Designing a minibinder against a BrnT family toxin

The target is a BrnT family toxin from Coriobacteriales.

Target sequence: MKEDYEFEWDSEKAKTNSHKHGISFPEAETIWDDPQALEVHLVSDPEDRWAIIGRTAKDCYLTAIFTWRDSRIRIISARKSTKKEIDSYEKYQ

Starting binder sequence: RRIIEFSPNLTRPEKDLYFDIKEEFFREVLAPDGPDSPPSPSEREAEREAYREFKREKAEYERSLQ

Here is the predicted structure of the unmutated complex.
Amino acid sequence: MKEDYEFEWDSEKAKTNSHKHGISFPEAETIWDDPQALEVHLVSDPEDRWAIIGRTAKDCYLTAIFTWRDSRIRIISARKSTKKEIDSYEKYQ
Amino acid sequence: RRIIEFSPNLTRPEKDLYFDIKEEFFREVLAPDGPDSPPSPSEREAEREAYREFKREKAEYERSLQ
């Protein structure tokens, strides 16, 4: 059964992320449906930021940076995963 | 889903991922053409301090590998 997550983001950041990385934030939402996704804590200051590495609904490996805003996931950036990130994801399996 | 926070209990693959992904994160955040909305001076300094701490952690990890 799918997770019932709510998402948000800064619309200007979504536009520039799409230009820079070719990844839309709506596409990145599907990473959170990957039961094999890995979440990594990155930093605490000025706010907690996390990374999630996983496969999207289109079976692409993406890495997204996010933070929690109450019960909502705020997507900060999203990009294709690097080779090293994919290798780590696969070894963990 | 697995959650990776730095701890002594991480496996080697988890530690490798932790350091690899943080290095990529800091590379992007600290780039001259970083985020579209430039952080405030205090936010930028917090990011630099976090990066210095990360480098110390990474060096310690690499020494432990021998």

Every structure and outcome here reflects how a prediction sees the interface, and none comes from an experiment.

The first mutant carries the binder swaps R1K, E14G and F26S, and it scores level with the starting design, which is retained. Lysine at position 1 keeps the arginine's hydrogen bonds but loses its salt bridge to target E39. G14 only grazes target Y92, and S26 gives up target V43. The binder shifts, and its R2 gains hydrogen bonds to the target backbone, which may offset the losses.

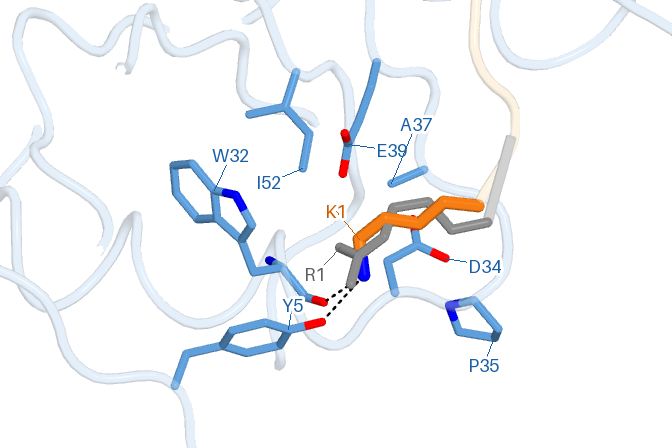
R1K near target W32, P35 and E39, with the old side chain gray, the new one orange and target residues blue. Only one of the repeated predictions is pictured each time, with dashes for its possible hydrogen bonds; the discussion ignores those that don't recur across predictions.

With E14K and E28M, the design scores below the start. K14 still rests against target Y92. M28 trades a hydrogen bond to target H21 for nonpolar contact with target I65. Elsewhere, binder I3 leaves target W50 and binder I21 leaves target A51, so looser packing may be the cost.

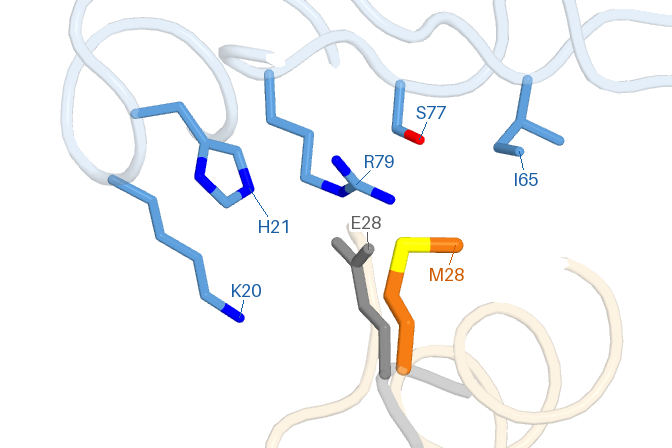
E28M among target K20, H21, I65, S77 and R79.

Combining I3R, I4L and D36P makes little difference to the score, and the start stays in place. R3 still lies against target W50 and adds a salt bridge to target E39. L4 preserves the backbone hydrogen bonds to target E39 and H41, as is reasonable for strands that pair through their main chains. Binder position 36 only skims the target before and after.

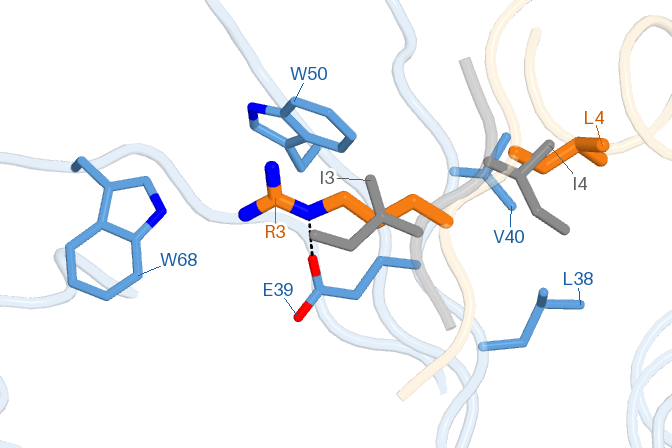
I3R and I4L beside target L38, E39, V40 and W50.

The mutant with R2K, E24R and E43Q is a better predicted binder and becomes the best design so far. The swapped residues do not explain why. K2 keeps the strand pairing and the contacts with target L38 and Y92, Q43 still meets target P46, and R24 brings a positive charge near target R79, which would normally repel it. The benefit may be indirect, as binder I4 now reaches target L38 and binder D20 reaches target K84, although D20 also nears the like charge of target E85.

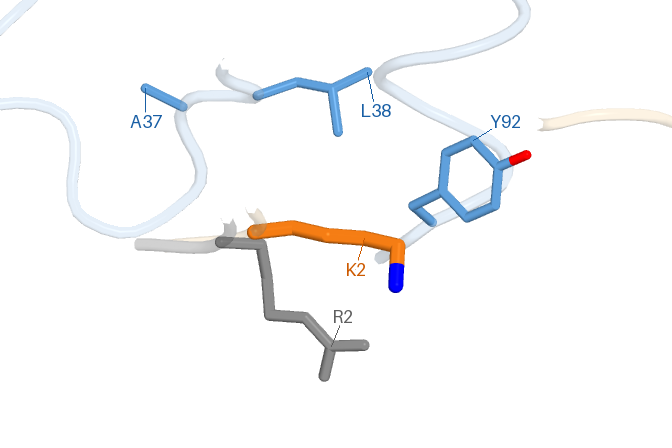
R2K beside target A37, L38 and Y92.

P13L and F25Y, both in the binder's first helix, score about the same as the best design so far and are not kept. Leucine touches target K91 as proline did. Tyrosine retains the ring's contacts with target L42, V43, R49 and I65 and adds a hydrogen bond to that arginine. Losses elsewhere, including the salt bridge from binder E47 to target R49, may cancel any gain.

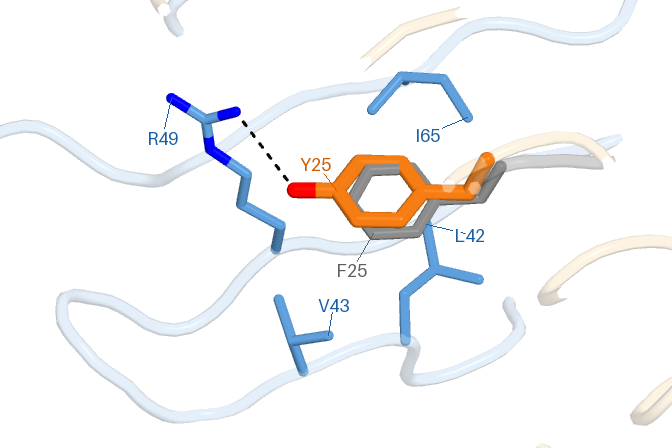
F25Y among target L42, V43, R49 and I65.

The pair D33G and E47Y scores far above the best design so far, and both swaps are carried forward. Neither new residue holds a lasting contact with the target, and position 47 actually gives up target P46 and R49. Instead, binder V29 gains target I65, binder D36 gains target I76, and the backbone of binder P35 hydrogen-bonds to target K13. Glycine permits unusual backbone angles and may let this loop settle onto the target, but the effects of the two swaps cannot be separated.

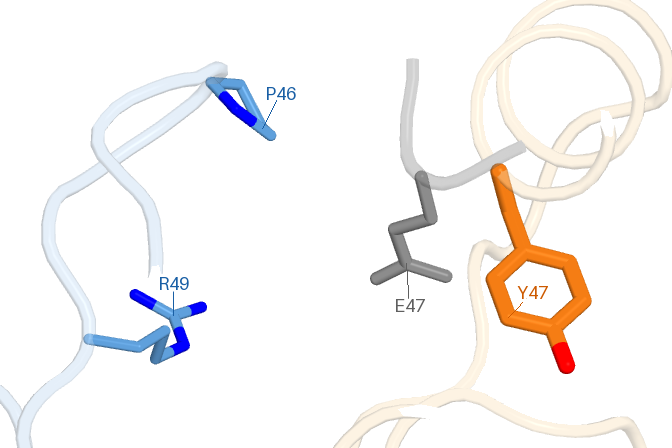
E47Y with target P46 and R49.

F25A, E28D and P35L together give a poorer predicted binder than the best design so far. Alanine keeps only target I65 from the patch the phenylalanine covered, and L35 loses the loop's hold on target K13 and I76. The binder shifts, and the new salt bridges from its D28 to target K13 and K20 apparently cannot make up for the missing packing.

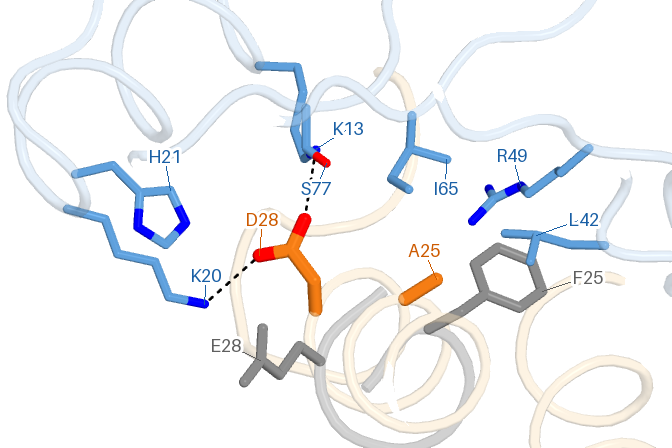
F25A and E28D with target K13, K20, L42, R49 and I65.

The next mutant, E14L with R24V, scores below the best design so far. L14 still touches target Y92 but loses the hydrogen bond to it. V24 removes the like charge near target R79, yet hardly reaches the target. Binder I4 also loses its backbone pairing with target H41, so the decline may reflect changes well beyond the swapped sites.

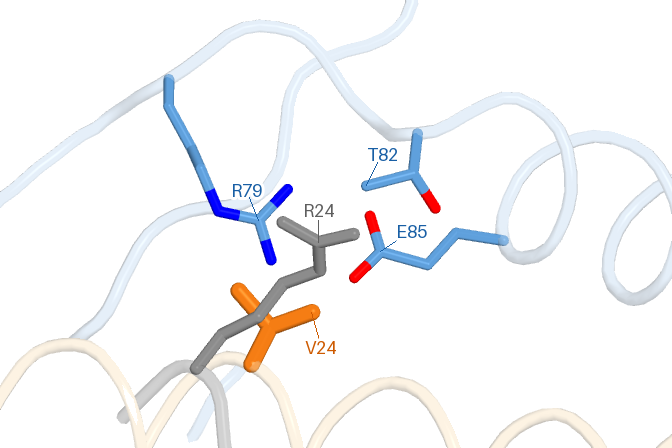
R24V near target R79, T82 and E85.

Swapping in D20T, K22R and F25Y yields a poorer predicted binder. The local contacts offer little explanation: T20 stays on target K84, R22 keeps the hydrogen bond to the backbone of target L42, and Y25 covers the same patch as phenylalanine. Contacts lost elsewhere, such as binder I4 with target L38 and binder P35 with target I76, may matter more.

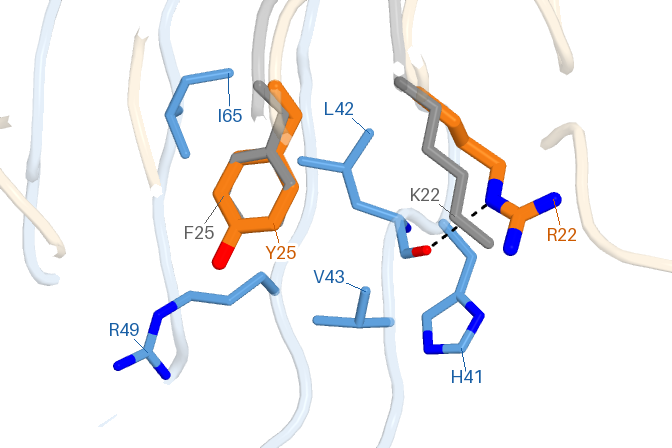
F25Y and K22R beside target L42, V43, R49 and I65.

A mutant bearing R1L, I21M and P35I scores below the best design so far. Uncharged L1 loses the salt bridge to target E39 and the hydrogen bond to the backbone of target W32. M21 no longer meets target A51, and I35 loses the backbone hydrogen bond to target K13 while only brushing target I76. Each swap removes something, so none can be singled out.

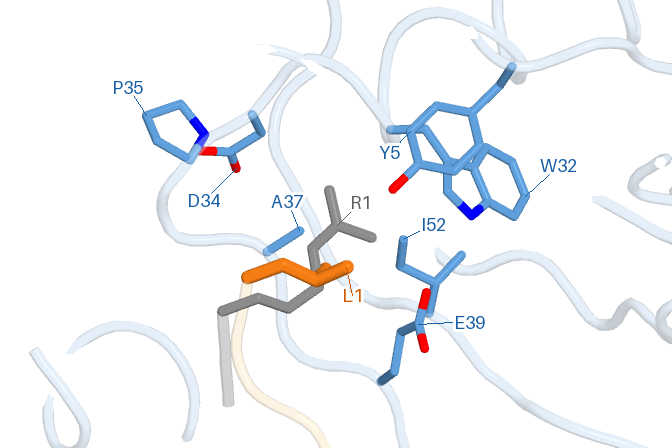
R1L near target W32, P35, A37 and E39.

K2R, A31S and F54M make a poorer predicted binder as well. Restoring arginine at position 2 preserves the strand pairing but drops the contact with target Y92. Binder positions 31 and 54 have no stable contact with the target before or after, so any effect of theirs probably passes through the binder's own shape. The result fits a preference for lysine at position 2 without establishing it.

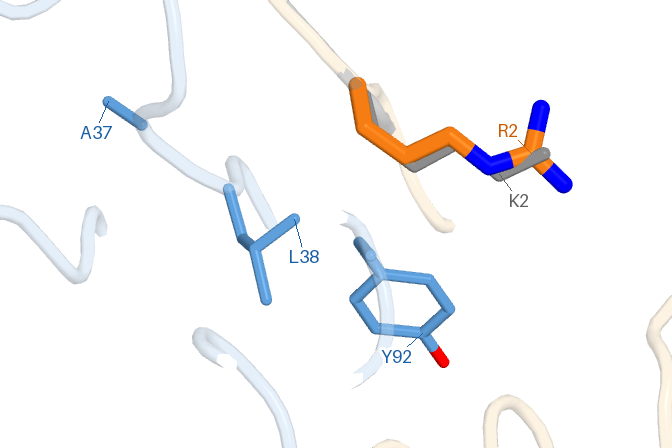
K2R beside target A37, L38 and Y92.

With I21V and G34S, the score falls below that of the best design so far. Valine is one carbon smaller than isoleucine, and it keeps target V40 and E85 but loses target A51 and I53, suggesting an underfilled hydrophobic patch. S34, like the glycine it replaces, does not engage the target. It could still disturb the loop, since neighboring binder P35 comes off target I76.

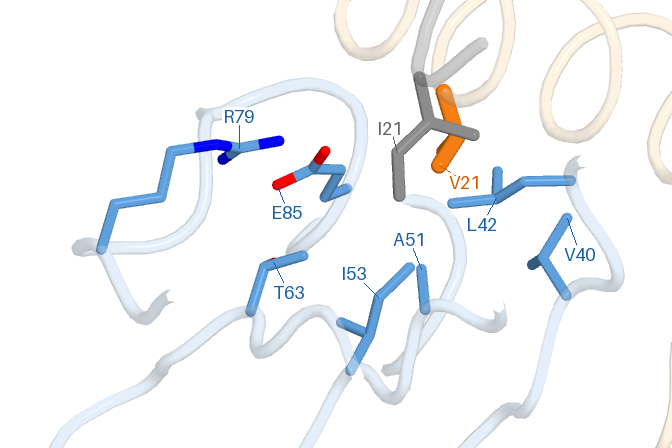
I21V among target V40, A51, I53 and E85.

The K2S and R24L mutant scores far below the best design so far. Serine maintains the backbone pairing but no longer reaches target L38, which also loses binder I4. L24 removes the like charge near target R79 but makes only glancing contact. Uncovering the nonpolar side chain of target L38 may contribute, though the contacts do not fully account for so large a drop.

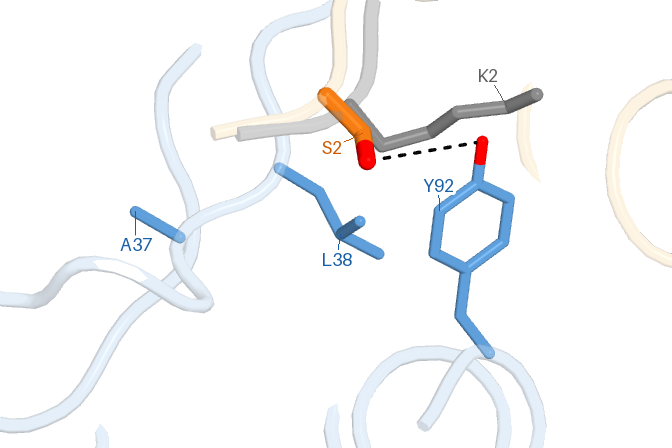
K2S beside target A37, L38 and Y92.

R24N paired with F25A is a far poorer predicted binder. N24 picks up target E85, but A25 retains only target L42, losing target V43, R49 and I65. Farther away, binder L17 leaves target I53 and binder I4 unpairs from target H41. Both mutants containing F25A decline, which suggests that the ring helps seat the helix, although neither tests that swap alone.

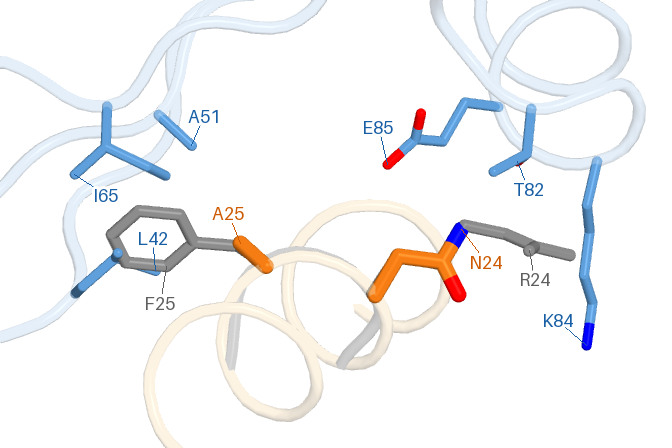
F25A and R24N near target L42, I65 and E85, with the old binder superimposed on the new pose.

Introducing K22E and V29I puts the score far below the best design so far. E22 forms a salt bridge with target R49, and its hydrogen bond moves from the backbone of target L42 to that of target V43. Meanwhile, I29 loses target I65, and binder F25 comes away from target L42 and V43. The new charge pair seems a poor exchange for this hydrophobic packing.

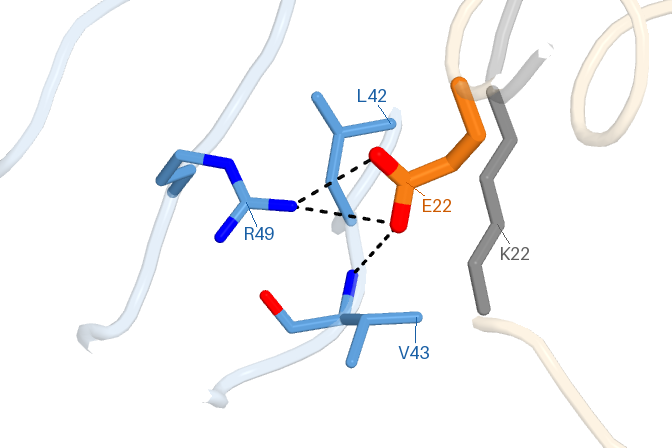
K22E with target L42, V43 and R49.

The mutant with E5R and P13W scores above the best design so far, and both swaps are kept. Position 5, just past the binder's strand, moves from target H41 to target W50. In the first helix, proline hardly reached target K91, whereas tryptophan lies against target S88, K91 and Y92. Its broad ring plausibly covers this target helix better, and arginine often sits well against an aromatic ring, so either swap could contribute.

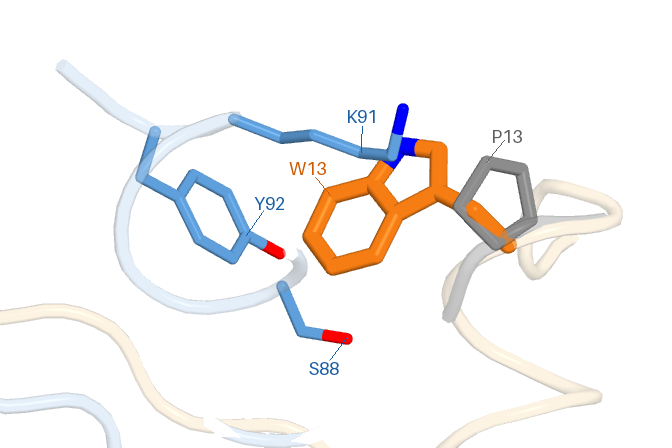
P13W beside target S88, K91 and Y92.

This last mutant is the best overall and a far better predicted binder than the start, with a confidently modelled interface. It carries R2K, E5R, P13W, E24R, D33G, E43Q and E47Y.

Final binder sequence: RKIIRFSPNLTRWEKDLYFDIKERFFREVLAPGGPDSPPSPSQREAYREAYREFKREKAEYERSLQ

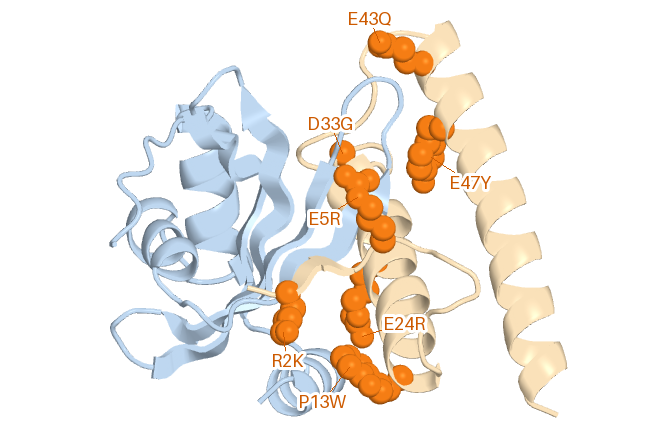
The final complex, with the target pale blue, the binder pale orange and side chains that differ from the start as orange spheres.

Against this target, the predictions favor a short binder strand whose positions 2 and 4 pair with the backbone of target A37, E39 and H41, with side chains long enough to cover target L38 and V40. Around it, binder R1 supplies a salt bridge to target E39, and binder I3 and R5 cover target W50.

They also favor a helix with a hydrophobic face: binder L17 and I21 against target I53 and its neighbors, an aromatic ring at position 25 over target L42, V43, R49 and I65, and valine at position 29 on target I65. At the edges, the best design uses a bulky W13 on the target helix, E14 to hydrogen-bond with target Y92, and K22 to hydrogen-bond with the backbone of target L42. Its glycine-rich loop places binder P35 against target K13 and I76.

The predictions disfavor mutants that shrink binder position 2 to serine, 21 to valine or 25 to alanine, reverse the charge at 22, or replace binder P35 or R24, despite the like charge near the latter. Because these swaps all come with others, each preference is an inference. Across the mutants, an added salt bridge does not appear to repay lost hydrophobic packing.